# Shaping a nanobody against a Rhodococcus DUF2267 protein

A tyrosine on one helix of the target, a DUF2267 domain-containing protein from Rhodococcus, is the landmark of this binding site. Its aromatic ring offers a broad surface for packing, while the neighbouring helices and loops supply leucines, threonines and charged side chains. The binder is a nanobody of 117 residues. All structures and outcomes described here come from computational prediction and assessment of the interface, not from measurement.

Target sequence: MSAMSLSARVQKLFDAANSAGRTDTAESVAAAVGAALSRTLSRADIQALLDGADTPDNEVLTAVAAHFEAPASYLTGTPEEQADYDAQLDFYFSLTTSQLSTIALRARNANMPSAAVNALTNLINETHEKYGDPNGQDS

Starting nanobody: QVQLVESGGGLVQSGDSLRLSCTASGRTIGYDLIGWYRQAPGKRRELVADIIGKDTTNYADSVKGRFTISRDNTKDTVYLQMNSLKPEDTAVYYCNALHPLRGENYWGKGTQVTVSS

Predicted complex (target, then binder):
Amino acid sequence: MSAMSLSARVQKLFDAANSAGRTDTAESVAAAVGAALSRTLSRADIQALLDGADTPDNEVLTAVAAHFEAPASYLTGTPEEQADYDAQLDFYFSLTTSQLSTIALRARNANMPSAAVNALTNLINETHEKYGDPNGQDS
Amino acid sequence: QVQLVESGGGLVQSGDSLRLSCTASGRTIGYDLIGWYRQAPGKRRELVADIIGKDTTNYADSVKGRFTISRDNTKDTVYLQMNSLKPEDTAVYYCNALHPLRGENYWGKGTQVTVSS
Repeated sequence: MSAMSLSARVQKLFDAANSAGRTDTAESVAAAVGAALSRTLSRADIQALLDGADTPDNEVLTAVAAHFEAPASYLTGTPEEQADYDAQLDFYFSLTTSQLSTIALRARNANMPSAAVNALTNLINETHEKYGDPNGQDS
Repeated sequence: QVQLVESGGGLVQSGDSLRLSCTASGRTIGYDLIGWYRQAPGKRRELVADIIGKDTTNYADSVKGRFTISRDNTKDTVYLQMNSLKPEDTAVYYCNALHPLRGENYWGKGTQVTVSS
């Protein structure tokens, strides 16, 4: 199992929010997390997390995860605890880049037979693994 | 729980425009696949348009070029701008929010659009 660094996981949360049309920045996240915790946080604190230069405490990491609607274990847990959510984010990215992916979701929502939905979902996942795998499966 | 509230329906004449709104409460819907569906009497409910992410949209062929779906995440609201309306567009229009990962699926109560000739 290939482990992503904490900073890479945090960057992936920023990327997913941007794909959803949000405009999160290190500054805005620091402000939101600081307000949620009644603590002073600065842009530099979040930037250091993104750079891999410093790791804040688990209270801050939990609030960062919550800001992005992710489970705390994605930032505070082990690679095994993180793998399911990591795959979910990859699936989300495929939905924002492919009409085929949204076709599968619409089919599920319209009560298409489960076998057809499963076949479309499997095709989408196989396509994503080939194109989204940074470790070099041939596309 | 998510609640979806549609508004903006009404009675209009052929060629008019309407703008439907769907506003969510209970949780944010930024990640959801949001769709507008419609159902005319005696017909199956059909997808009109949907949006996921920033700008990934799909439209039914019958509305392409006339309808535009858009979103405002600061208000948890999705819009359907309906231009050049035809009597064939008469239906109850429903908003749907489908969370792509958790499978949560919510529908609004619908808003009537009636287009007279």

Residues are numbered sequentially along each chain, without an antibody numbering scheme. In the starting model, the target's tyrosine, Y92, meets the binder's Y31 in CDR1 and I52 in CDR2. The binder's D50 forms a salt bridge with target R106, and CDR3 lies against target Q88, F91, L95, L105 and N109. Each trial applies mutations to the running best, initially the starting nanobody, and is compared with it.

## 1. G53K, D55E and T56H

All three mutations fall in CDR2. The binder's G53 only grazes target S19, A20, Y92 and T96, D55 has no stable partner, and T56 hydrogen-bonds to the backbone of target T96.

Computed binding goes up, and the variant becomes the running best. K53 packs against target S19 and Y92 and hydrogen-bonds to the backbone of Y92, F93 and L95. H56 rests on target T96, E55 remains unengaged, and binder I52 loses contact with Y92. Lysine's amine suits the carbonyls exposed at a helix end, a plausible source of the gain, although the mutations are not separated.

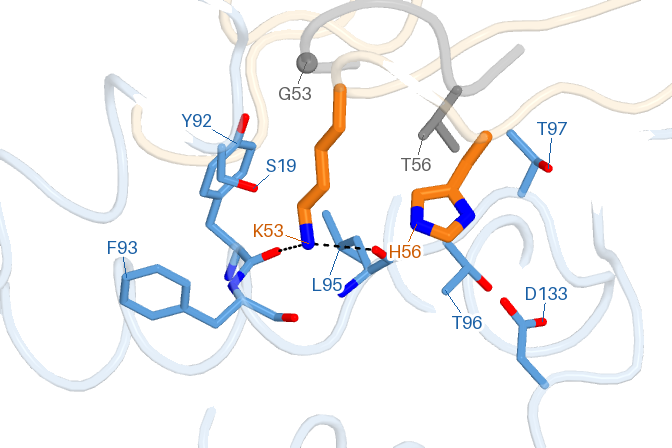
G53K and T56H beside target S19, Y92, F93, L95 and T96, with old side chains in gray, new ones in orange and target residues in blue. Dashes in these pictures mark polar contacts in a single prediction; some don't hold up in repeat predictions, and the text doesn't count them.

## 2. G30F, L98G and L101E

In CDR1, G30 brushes target A20 and Y92. In CDR3, L98 lies against target L105 and R106, and L101 against Q88, L89 and Y92.

Predicted affinity falls sharply, and the variant is discarded. It has no reliable docked arrangement, so its contacts cannot be read. Removing both leucines may strip too much packing from CDR3, but the added phenylalanine could also contribute.

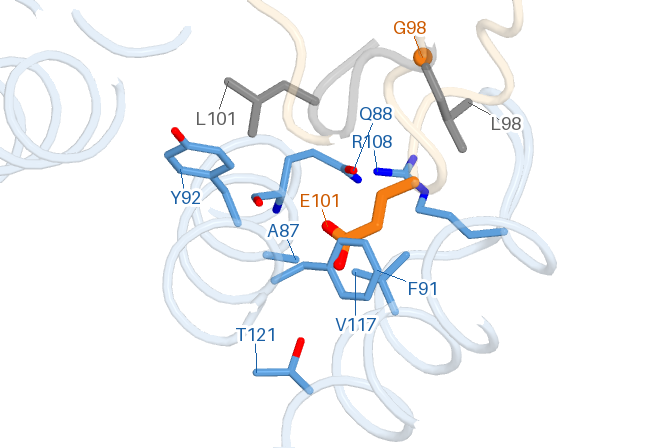
L101E and L98G, overlaid on the earlier design's pose, near target Q88, F91, Y92 and R108.

## 3. L101V and R102T

These neighbouring CDR3 mutations shorten L101, which touches target Q88, L89 and Y92, and replace R102, which forms a salt bridge with target E69.

The variant is a much poorer predicted binder and is set aside. Its placement on the target is uncertain. Threonine cannot keep the ion pair, and valine may be too short to reach the helix, so either could be responsible.

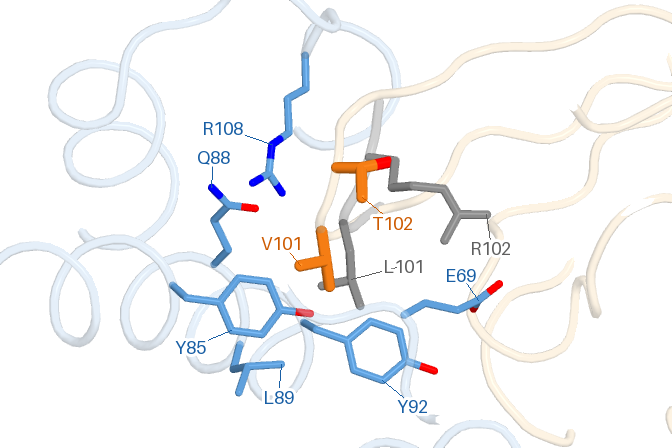
L101V and R102T with target E69, Q88, L89 and Y92.

## 4. T28S, H56I and L98E

The binder's T28, in CDR1, hydrogen-bonds to target E69. H56 sits against target T96, and L98 against L105 and R106.

Computed binding is essentially unchanged, so the running best stays. The pose shifts: S28 hardly reaches target E69, E98 only skims R108, and I56 packs against L95 and T96. Elsewhere, binder Y31 gains a hydrogen bond to the backbone of target A17, I52 meets Y92, and N58 meets T102. These gains may offset the lost leucine packing.

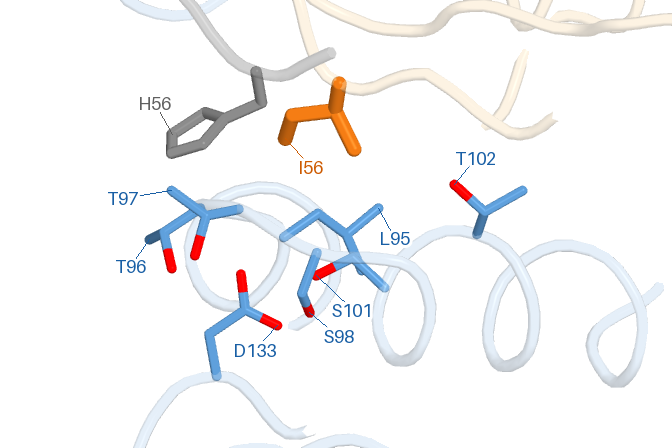
H56I beside target L95, T96, T97 and S98.

## 5. K53G, N58G and L101R

K53 holds the target backbone at Y92, F93 and L95. N58, also in CDR2, touches target T97 and hydrogen-bonds to N135, while L101 lies on Q88, L89 and Y92.

Together the mutations are predicted to weaken binding greatly, and none is kept. No dependable pose emerges. The glycines remove hydrogen-bonding side chains and may loosen CDR2, which could explain the loss without any harm from the arginine.

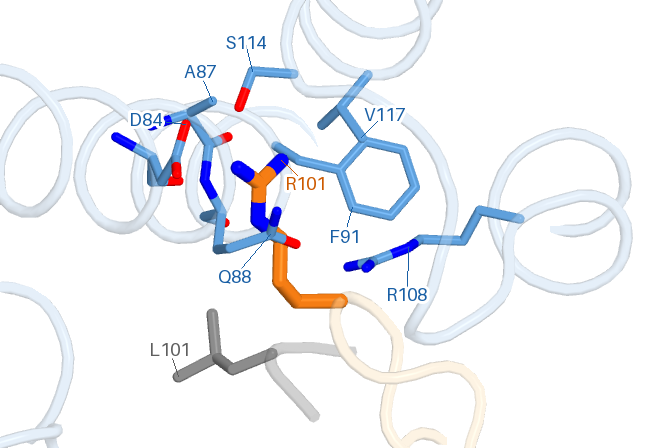
L101R, superimposed on the earlier design's pose, near target D84, Q88, F91 and R108.

## 6. G30Y and H56V

A tyrosine replaces the binder's G30, which lightly touches target A20 and Y92, and a valine replaces H56, which leans on target T96.

Predicted affinity holds level, and the running best is retained. Y30 reaches target R22, and V56 packs against T96 and T97. Both positions appear to accommodate different side chains, though the added contacts bring no net benefit.

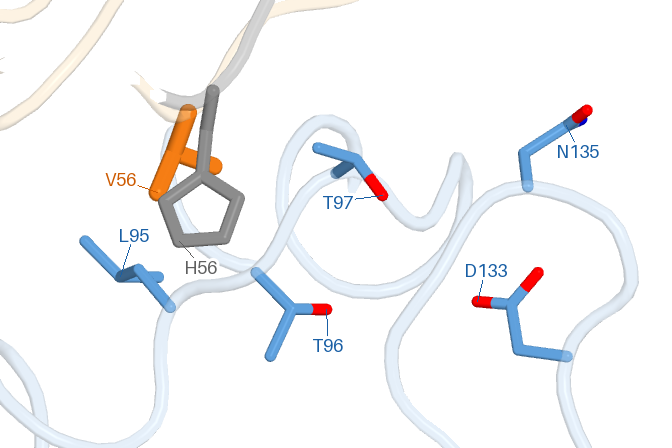
H56V next to target L95, T96 and T97.

## 7. Y31F and P100D

The binder's Y31 nestles among target A16, A17, A20, E69 and Y92. P100, in CDR3, contacts target Y92, L95 and L105, and its backbone hydrogen-bonds to R108.

Computed binding goes down steeply, and the pair is dropped. The variant cannot be placed with confidence. Aspartate would bring a charge onto a largely nonpolar patch, a likely penalty, but the loss of the tyrosine hydroxyl is not tested separately.

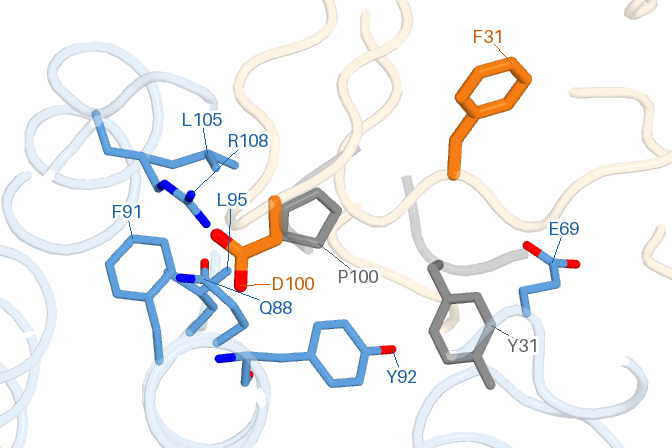
Y31F and P100D, mapped onto the earlier design's pose, with target E69, Y92, L95, L105 and R108.

## 8. Y59H and N96E

Y59, in CDR2, has no persistent contact with the target. N96, at the base of CDR3, hydrogen-bonds to target R106.

This variant is a far better predicted binder and takes over as the running best. E96 forms a salt bridge with target R106, while H59 still has no steady partner. Binder I52 also regains target Y92, and P100 picks up F91. Turning a neutral hydrogen bond into an ion pair is the most direct explanation, though an indirect effect of H59 cannot be excluded.

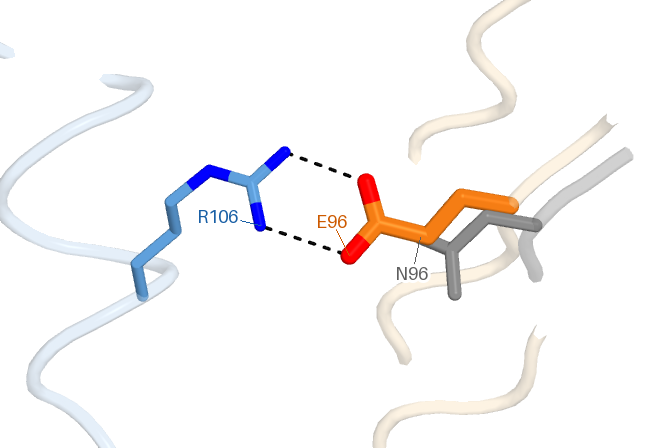
N96E and target R106.

## 9. I52L and N105Y

The binder's I52 fits against target Y92, L95 and T96. Its N105, in CDR3, makes no lasting contact.

Predicted affinity falls a long way, so neither mutation is carried forward. L52 keeps only target L95, and Y105 hydrogen-bonds to the backbone of target R108. Binder K53 loses packing against target F93, and both T57 and N58 lose their hold on T97. Leucine's different branching may unseat CDR2, or the tyrosine may disturb the fit from the CDR3 side.

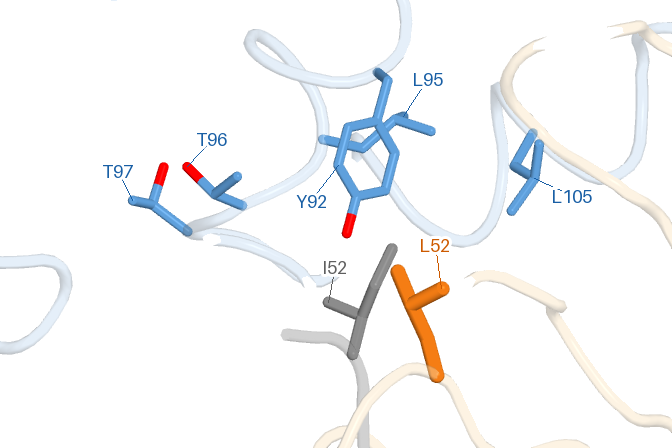
I52L among target Y92, L95, T96 and T97.

## 10. D50V and I52V

Two CDR2 residues become valine. D50 now lies against target T97, and I52 against Y92, L95 and T96.

The pair is predicted to weaken binding severely and is rejected. With no trustworthy pose, the cause remains open. The smaller residue at 52 may leave a gap, while D50V removes a negative charge from the face that meets target R106.

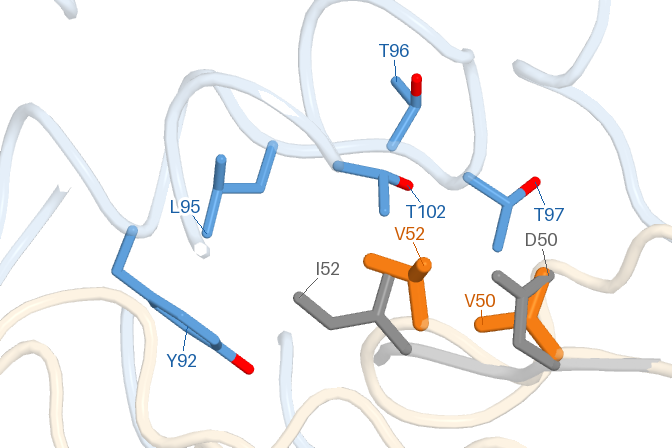
I52V and D50V, overlaid on the earlier design's pose, with target Y92, L95, T96 and T97.

## 11. E55D, H56I and P100L

The binder's E55 skims target S19, G136 and D138, and H56 touches T96 and G136. P100 packs against target F91, Y92 and L95, with a backbone hydrogen bond to R108.

Computed binding drops substantially, leaving the running best in place. D55 has no stable contact, I56 spreads along target L95 to S98, and L100 touches only L105. New polar links, including a salt bridge from binder D50 to target R106, do not compensate, and K53 loses its bond to the F93 backbone. Since H56I was tolerated in trial 4, suspicion falls on position 100 leaving target Y92.

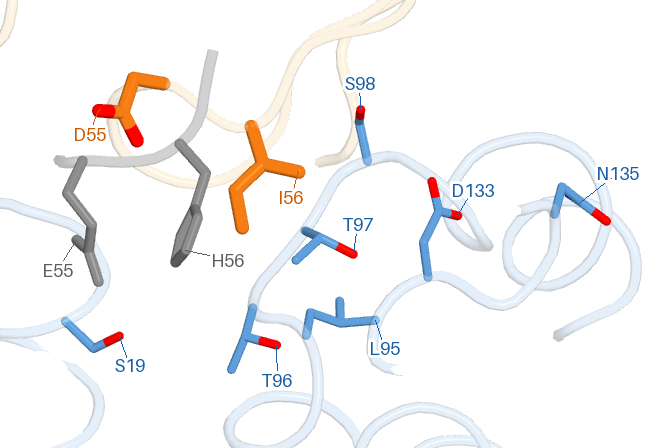
H56I and E55D near target S19, L95, T96, T97 and S98.

## 12. L101Y and N105R

L101 rests on target Q88, L89 and Y92, and its backbone hydrogen-bonds to R108. The binder's N105 has no regular partner.

The result is a much poorer predicted binder, which is not kept. Y101 lies against target Y85 and Q88, and R105 comes close to target R106. Binder K53 gains packing on target L95, but P100 loses F91 and L95, and D50 loses T97. Repulsion between the arginines is a plausible cause, though the tyrosine may share responsibility.

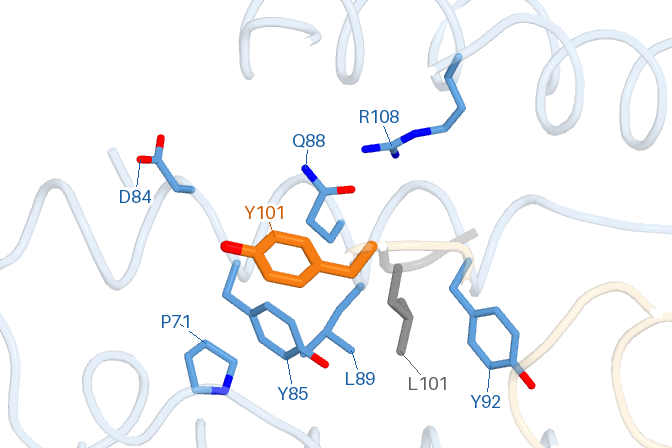
L101Y with target Y85, Q88, L89 and Y92.

## 13. L33I and G103N

L33, in CDR1, packs against target T102 and L105. G103, in CDR3, makes a backbone-to-backbone hydrogen bond with target A110.

Predicted affinity falls heavily, and the running best stands. I33 retains only target L105, and N103 merely brushes R108, N109 and A110. Binder H99 and P100 gain contacts, but I52 leaves target Y92, and D50 and N58 leave T97. Glycine may permit a close backbone approach that a side chain hinders, although L33I could also shift the fit.

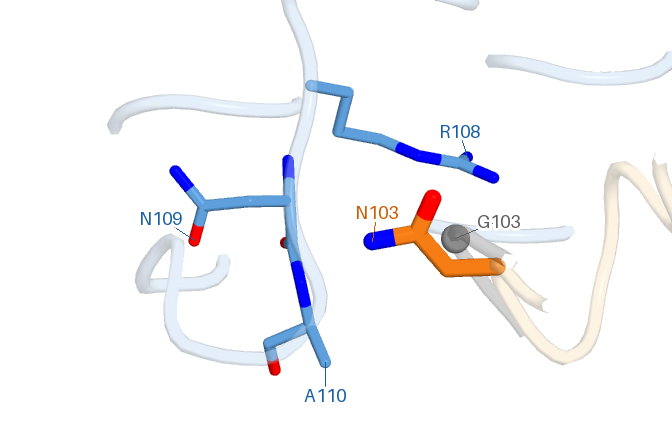
G103N beside target R108, N109 and A110.

## 14. P100F and L101R

In CDR3, P100 contacts target F91, Y92 and L95, and L101 contacts Q88, L89 and Y92. Both hydrogen-bond to target R108 through their backbones.

These mutations are predicted to strengthen binding, and the variant becomes the running best. F100 packs against target Q88 and Y92, and R101 against Y85 and Q88. The phenyl ring may cover Y92 well enough to free the long arginine to lie farther along the helix. Neither is tested alone, but the arginine that failed alongside two glycines in trial 5 is accommodated here.

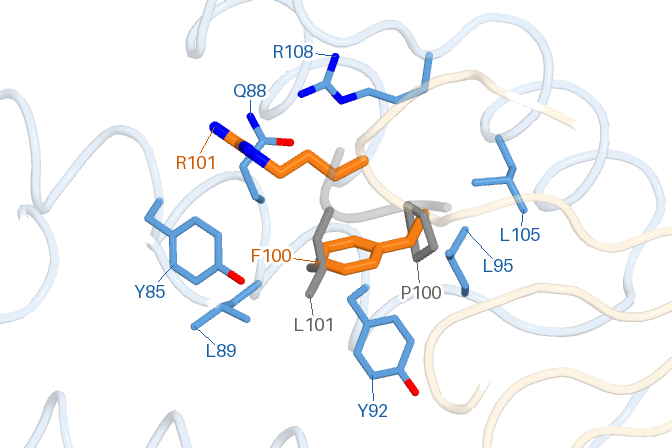
P100F and L101R with target Y85, Q88, Y92, L95 and R108.

## 15. T28S and L98I

Both substitutions are conservative. T28 hydrogen-bonds to target E69, and L98 sits against target L105 and R106.

Computed binding barely moves, and the running best is unchanged. S28 keeps the hydrogen bond and I98 keeps the same neighbours, suggesting that a hydroxyl and an aliphatic side chain, respectively, are enough to preserve these contacts.

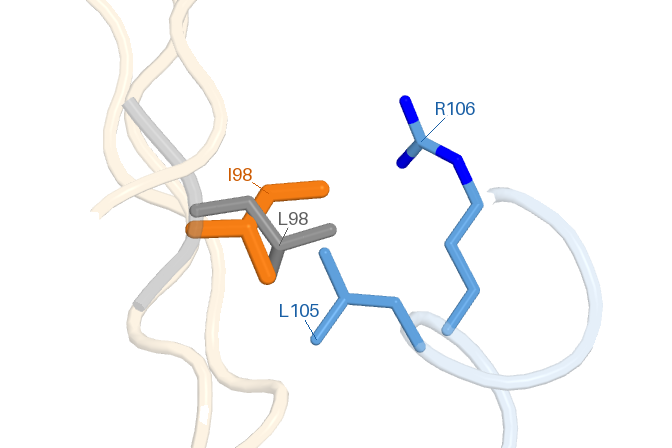
L98I against target L105 and R106.

## 16. T28S, L98I and N105S

The same pair, at the residues touching target E69, L105 and R106, is joined by a serine in place of the binder's unengaged N105.

Again predicted affinity is about the same, and the variant is not adopted. I98 packs as before, S28 only grazes target E69, and S105 finds no partner. Comparison with trial 15 suggests that a small, neutral residue at binder position 105 makes little difference.

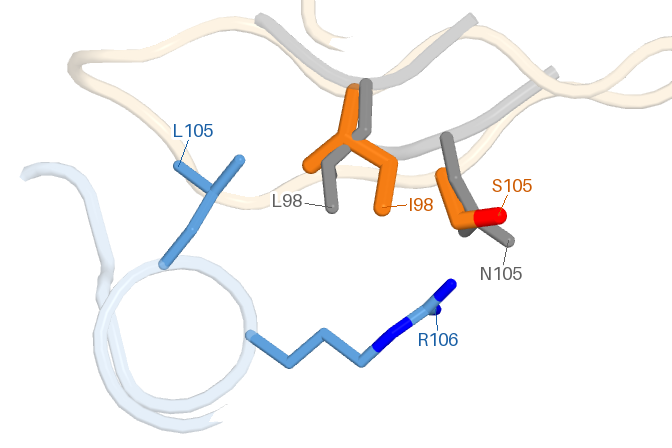
L98I and N105S near target L105 and R106.

## 17. F100W and G103F

Both CDR3 side chains grow. F100 lies on target Q88 and Y92, while G103 now only skirts R108 and N109.

Computed binding goes down, and the mutations are left behind. W100 touches target Y85, Q88, L89 and Y92, and F103 packs against N109. The wider contacts do not explain the decline, though the bulkier rings or the loss of glycine's flexibility may strain the loop.

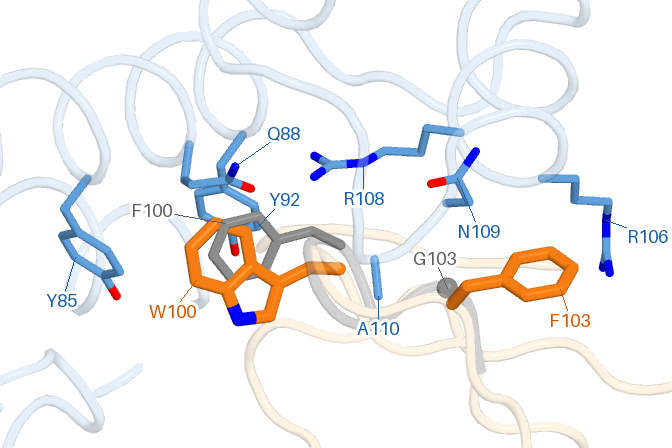
F100W and G103F with target Y85, Q88, Y92, R108 and N109.

## What the target asks of a binder

The best design is that of trial 14, carrying G53K, D55E, T56H, Y59H, N96E, P100F and L101R. It is a far better predicted binder than the starting nanobody, and its interface is modelled with confidence.

Final nanobody: QVQLVESGGGLVQSGDSLRLSCTASGRTIGYDLIGWYRQAPGKRRELVADIIKKEHTNHADSVKGRFTISRDNTKDTVYLQMNSLKPEDTAVYYCEALHFRRGENYWGKGTQVTVSS

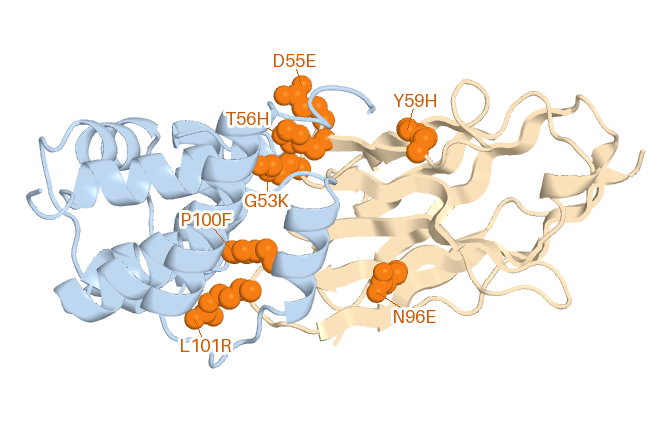
The whole final complex, with the target in pale blue, the binder in pale orange and side chains that differ from the start as orange spheres.

The predictions favor a binder that surrounds target Y92, here with Y31, K53 and F100. Position 53 suits a long hydrogen-bond donor that reaches the target backbone at Y92, F93 and L95. Position 100 suits phenylalanine, paired with an arginine at 101 that extends to target Y85 and Q88. A second anchor is target R106, met by an acidic residue at binder position 96 and a hydrogen bond from framework Y37. Between these anchors, binder I52 covers target L95 and T96, and L33 and an aliphatic residue at 98 cover target L105. Binder positions 28, 30 and 56 appear more permissive.

The predictions disfavor stripping CDR2 side chains down to glycine, reshaping I52, placing aspartate or leucine at 100, adding a side chain at 103, and putting a bulky or positive residue at binder position 105, near target R106. Each of these cautions comes from combined mutations, so none is established for one position alone. Throughout, the models favor preserving the fit around target Y92 and R106 over simply adding contacts.